Designing an antibody Fv against ribosomal protein uL24c

The target is uL24c, a protein of the chloroplast ribosome's large subunit. The site is mostly strands with adjoining loops, where charged side chains surround a few hydrophobic ones.

Target sequence: MEKKRRLKKGDEVKIISGAYKGEFGIIKKVLTKSNKIIVNSINIKVKHIKPSRISQTGNIKRFEFPIHISNVSLRKGVENS

Starting heavy (VH) and light (VL) chains: VH: QVQLVQSGAEVKKPGSSVKVSCKASGGTYDDLSISWVRQAPGQGLEWMGWILASVGKTNYAQKFQGRVIITADESSNTAYMELNSLKSEDTAVYYCAKSLTIMGLINGRERPIPVYIWGQGTMVTVSS VL: DIVLTQTPLSLPVSLGDQASISCRSSQSLVDDDGDTYLHWYLQKPGQSPKLLIYKVSNRLSGVPDRFSGSGSGTDFTLKISRVEAEDLGVYFCSQRLGAYRFTFGAGTKLELK

Numbering is sequential along each chain, not by an antibody scheme. All structures and binding effects here are computed, and none has been measured. Each variant is built on and compared with the reference, the best design so far, initially the starting Fv.

What does heavy T101V/P114A do? Heavy Thr101 hydrogen-bonds through its backbone to target Arg62, and heavy Pro114 grazes target Glu23. The pair is predicted to impair binding severely, leaving no reliable pose. Valine keeps the backbone bonding groups, so the lost hydroxyl or a loop loosened without its proline may be responsible.

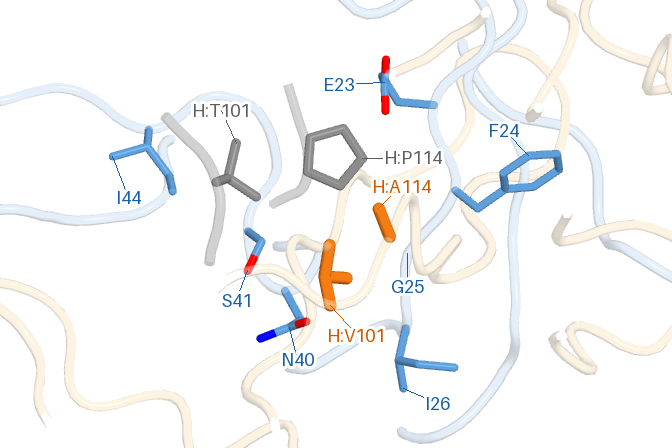
Heavy T101V/P114A is overlaid on the reference pose near target Glu23, Asn40 and Ile44, with old side chains gray, new ones orange and target residues blue. Dashes in these pictures mark polar contacts in a single prediction; a bond that most other predictions lack is treated as absent in the text.

How does light Y54R/R101H fare? Light Tyr54, in the framework, hydrogen-bonds to target Glu23, while light Arg101 has no steady contact. Predicted binding is about unchanged, so the reference stays. Arg54 forms a salt bridge with Glu23 and His101 makes no steady contact, but heavy Arg111 loses its bond to the backbone of target Lys21. Gain and loss may cancel.

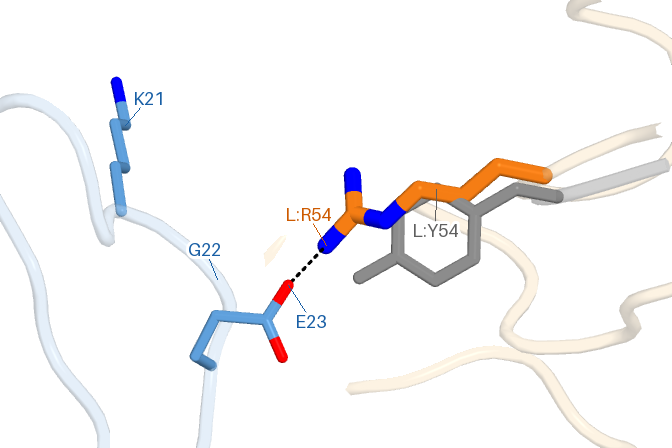
Light Y54R is shown beside target Lys21, Gly22 and Glu23.

What follows from heavy V55I with light L97I? Heavy Val55 packs against target Lys9 and Lys28, and light Leu97 brushes target Phe24 and Arg75. These changes are predicted to impair binding. No dependable pose emerges. Both keep the hydrophobic character, which suggests that shape matters at one position or both.

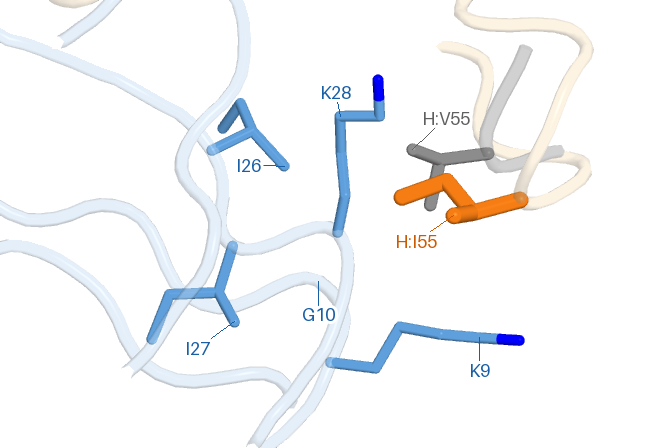
Heavy V55I is shown with target Lys9, Ile26 and Lys28.

And heavy W50L/V55I? Heavy Trp50 rests on target Ile26, and Val55 on the two target lysines. A large impairment of binding is predicted, with the pose uncertain. Leucine may be too small to replace the broad ring over Ile26, though V55I could share the blame.

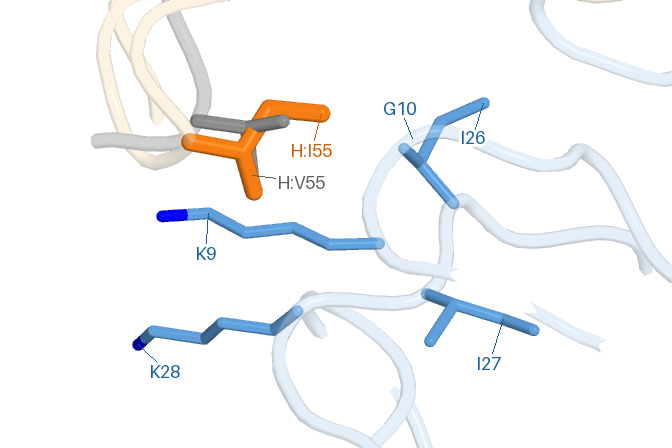
Heavy V55I appears near target Lys9, Gly10, Ile26 and Lys28.

What happens with heavy W50M and light D31Q? Besides Trp50's contact with target Ile26, this concerns light Asp31's salt bridges to target Lys14 and Arg75. The variant is predicted to impair binding greatly and has no trustworthy pose. Methionine lacks the flat ring and glutamine the charge, and either loss could matter.

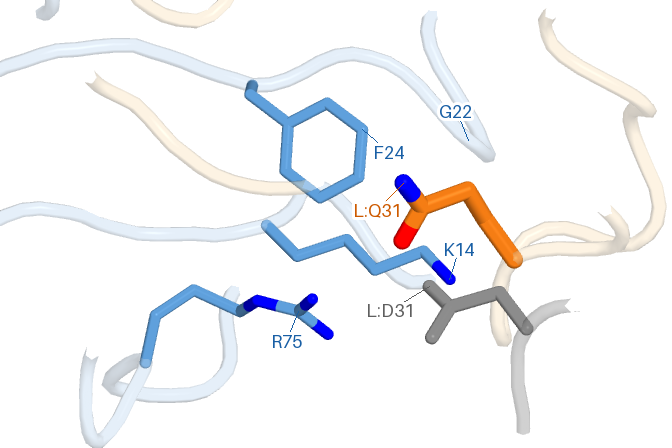
Light D31Q is overlaid on the reference pose near target Lys14 and Arg75.

What about heavy V55D with light K55Y? Heavy Val55 lies against target Lys9 and Lys28, while light Lys55 only skims target Gly22. Binding is predicted to be heavily impaired, and no pose is convincing. An acid might seem to suit lysines, but valine probably uses their hydrocarbon stems, which aspartate would cover poorly. The tyrosine's share is unknown.

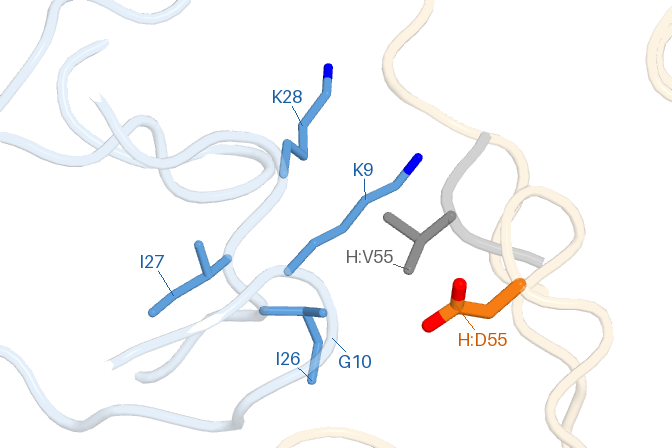
Heavy V55D is overlaid on the reference pose near target Lys9, Ile26 and Lys28.

Where does light D31W/R101E lead? Light Asp31 pairs with target Lys14 and Arg75, and light Arg101 has no lasting partner. The combination is predicted to impair binding sharply, without a credible pose. Both variants that remove this aspartate lose ground, suggesting that the basic patch favors an acid, although neither isolates the change.

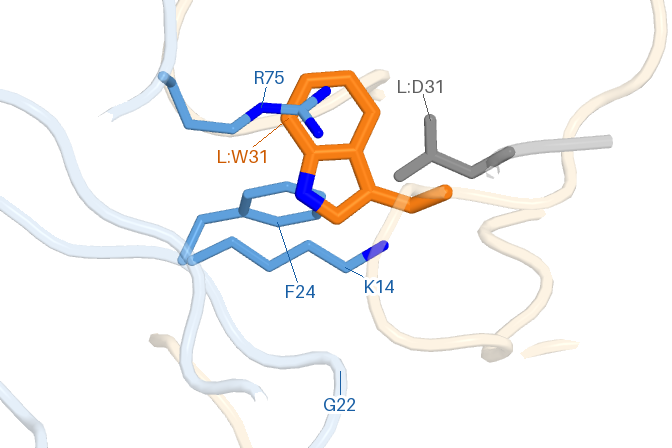
Light D31W is overlaid on the reference pose near target Lys14, Phe24 and Arg75.

What does heavy D30N/S99R bring? Heavy Asp30 forms a salt bridge with target Arg62, and heavy Ser99 has no steady contact. This pair is predicted to improve binding and becomes the reference. Asn30 hydrogen-bonds to target Lys28, and Arg99 to the backbone of target Phe24 and Asn40. Heavy Pro114 now packs on target Glu23, while heavy Lys57 stops packing on target Gly10. Arginine's reach plausibly helps, but the changes cannot be credited separately.

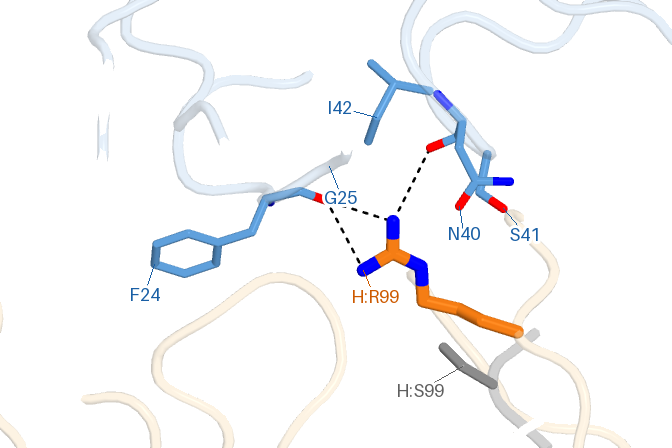
Heavy S99R is shown with target Phe24, Gly25 and Asn40.

How does light Y37T/Y54K compare? Light Tyr37 hydrogen-bonds to target Lys14 and the Gly22 backbone and packs on Phe24; light Tyr54 bonds to target Glu23. The prediction is that binding is impaired. Neither new residue holds a contact. Heavy Arg99 trades its bond to target Asn40 for a salt bridge with Glu23, and light Asp31 and Asp32 lose bridges to target Arg75 and Lys14, respectively. The losses seem to outweigh the gains.

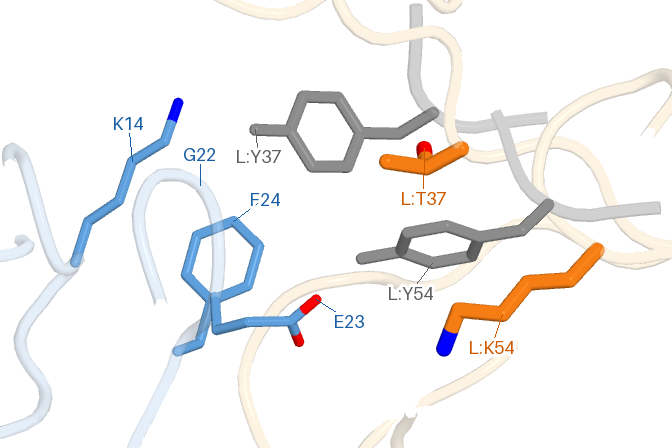
Light Y37T/Y54K is shown with target Lys14, Gly22, Glu23 and Phe24.

What comes of heavy D31G/V55A? Heavy Asp31 forms a salt bridge with target Lys28 and a hydrogen bond with Asn40, despite lying near the like-charged Glu64. Heavy Val55 also touches Lys28. The variant is predicted to impair binding badly, and its pose is unresolved. Shortening both side chains probably removes the hold on that lysine.

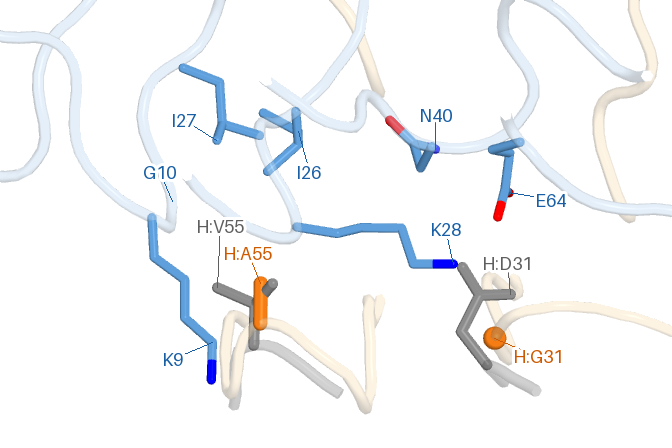
Heavy D31G/V55A is shown with target Lys9, Lys28, Asn40 and Glu64.

What is the effect of light Y37H/Y100H? Light Tyr37 contacts target Lys14, Gly22 and Phe24, and light Tyr100 packs on target Ile26. The histidines are predicted to impair binding. His37 keeps only the Phe24 contact, and His100 packs on target Glu79 instead of Ile26. Light Asp35 gains a bridge to target Lys14, but the light Asp31–target Arg75 and light Asp32–target Lys14 bridges go, as does heavy Arg99's bond to target Asn40. Poorer cover of Ile26 may contribute.

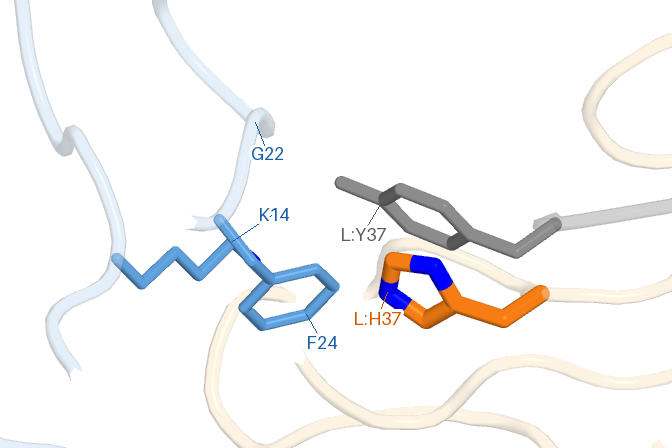
Light Y37H is shown with target Lys14, Gly22 and Phe24.

What do heavy E110F and light G34D do? Neither heavy Glu110 nor light Gly34 steadily touches the target. Together the changes are predicted to improve binding, and both enter the reference. The new residues make no steady contact either, so contacts do not explain the gain.

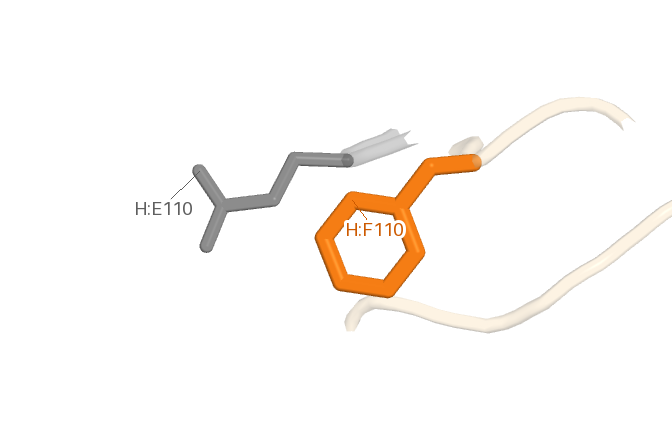
Heavy E110F is shown, with no target residue close enough to draw.

How about heavy N59A with light Y37N? Heavy Asn59 has no steady contact, while light Tyr37 now bonds to the target Gly22 backbone and packs on Gly22 and Phe24. Improved binding is predicted, making this the reference. Neither new residue holds a contact. Heavy Thr28 gains packing on target Arg62, and heavy Val55 on target Ile26. Heavy Arg99 swaps its bond to target Phe24 for a bridge to Glu23, while heavy Pro112 and Pro114 lose packing on target Ala19 and Glu23. The interface may resettle favorably. Since threonine and histidine at light 37 fared worse with other partners, removing tyrosine is not enough to explain this.

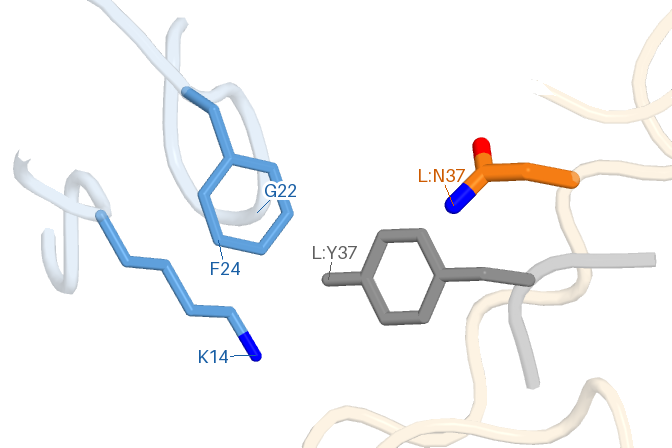
Light Y37N is shown with target Lys14, Gly22 and Phe24.

What results from heavy T28S/D31K? Heavy Thr28 packs on target Ile60 and Arg62, sharing a backbone hydrogen bond with the latter. Heavy Asp31 bridges to target Lys28, near Glu64. The pair is predicted to impair binding substantially. Ser28 packs on target Lys61 and bonds to the Arg62 backbone, but Lys31 finds no steady partner. Heavy Asn30 gains hydrogen bonds to target Lys28 and Glu64, while heavy Tyr29 loses those to target Ser41 and Glu64, and heavy Thr101 loses one to Arg62. Reversing the charge beside Lys28 is a likely contributor.

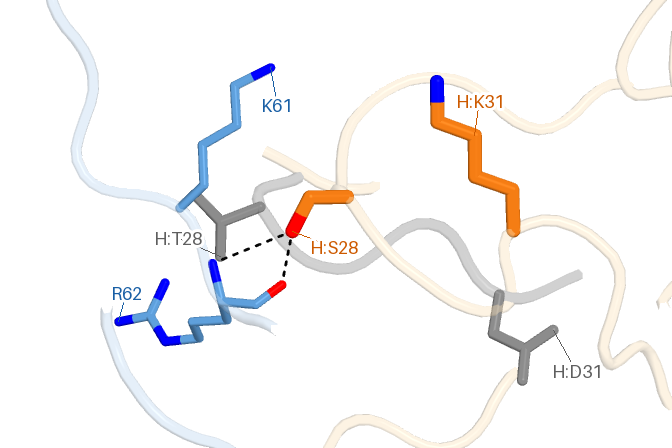
Heavy T28S/D31K is shown near target Lys61 and Arg62, with the old binder overlaid on the new pose.

And heavy Y29E/L52T? Heavy Tyr29 packs on target Ser41, Ile44, Arg62 and Glu64, hydrogen-bonding to Glu64 and the Ser41 backbone. Heavy Leu52 packs on target Ile26 and Asn40. These changes are predicted to impair binding markedly. Glu29 and Thr52 merely graze Arg62 and the Ile26/Asn40 pair, respectively. Heavy Asp31 loses its bridge to target Lys28, and light Lys55 its bridge to target Glu23. Smaller, more polar side chains probably leave both surfaces underfilled.

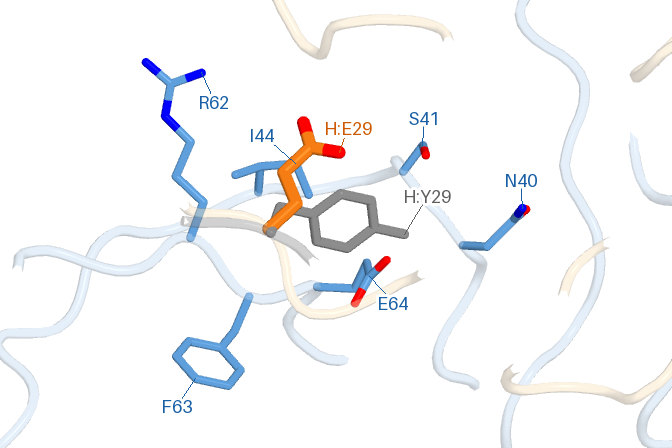
Heavy Y29E is shown with target Ser41, Ile44, Arg62 and Glu64.

The best design carries heavy D30N/N59A/S99R/E110F and light G34D/Y37N. It is predicted to bind far better than the start, with a confidently modelled interface.

Its sequence: VH: QVQLVQSGAEVKKPGSSVKVSCKASGGTYNDLSISWVRQAPGQGLEWMGWILASVGKTAYAQKFQGRVIITADESSNTAYMELNSLKSEDTAVYYCAKRLTIMGLINGRFRPIPVYIWGQGTMVTVSS VL: DIVLTQTPLSLPVSLGDQASISCRSSQSLVDDDDDTNLHWYLQKPGQSPKLLIYKVSNRLSGVPDRFSGSGSGTDFTLKISRVEAEDLGVYFCSQRLGAYRFTFGAGTKLELK

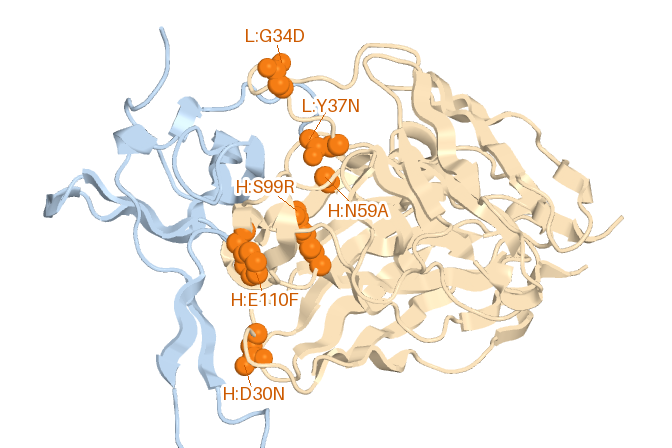
The final complex is shown with the target pale blue, the binder pale orange and side chains that differ from the start as orange spheres.

The predictions favor hydrophobic cover over target Ile26, supplied by heavy Trp50, Leu52 and Val55 and light Ala99 and Tyr100. They favor acids facing target lysines, with heavy Asp31 at Lys28 and light Asp31 and Asp33 at Lys14, and bases facing target Glu23, here heavy Arg99 and light Lys55. Around target Ile44, Arg62 and Glu64, they favor heavy Tyr29's hydrogen-bonding ring flanked by heavy Thr28 and Thr101. Although every change was tested in a pair, the predictions argue against shrinking the hydrophobic cover, replacing heavy Val55, removing Asp31 from either chain, or giving up packing in the hope of a new charge pair.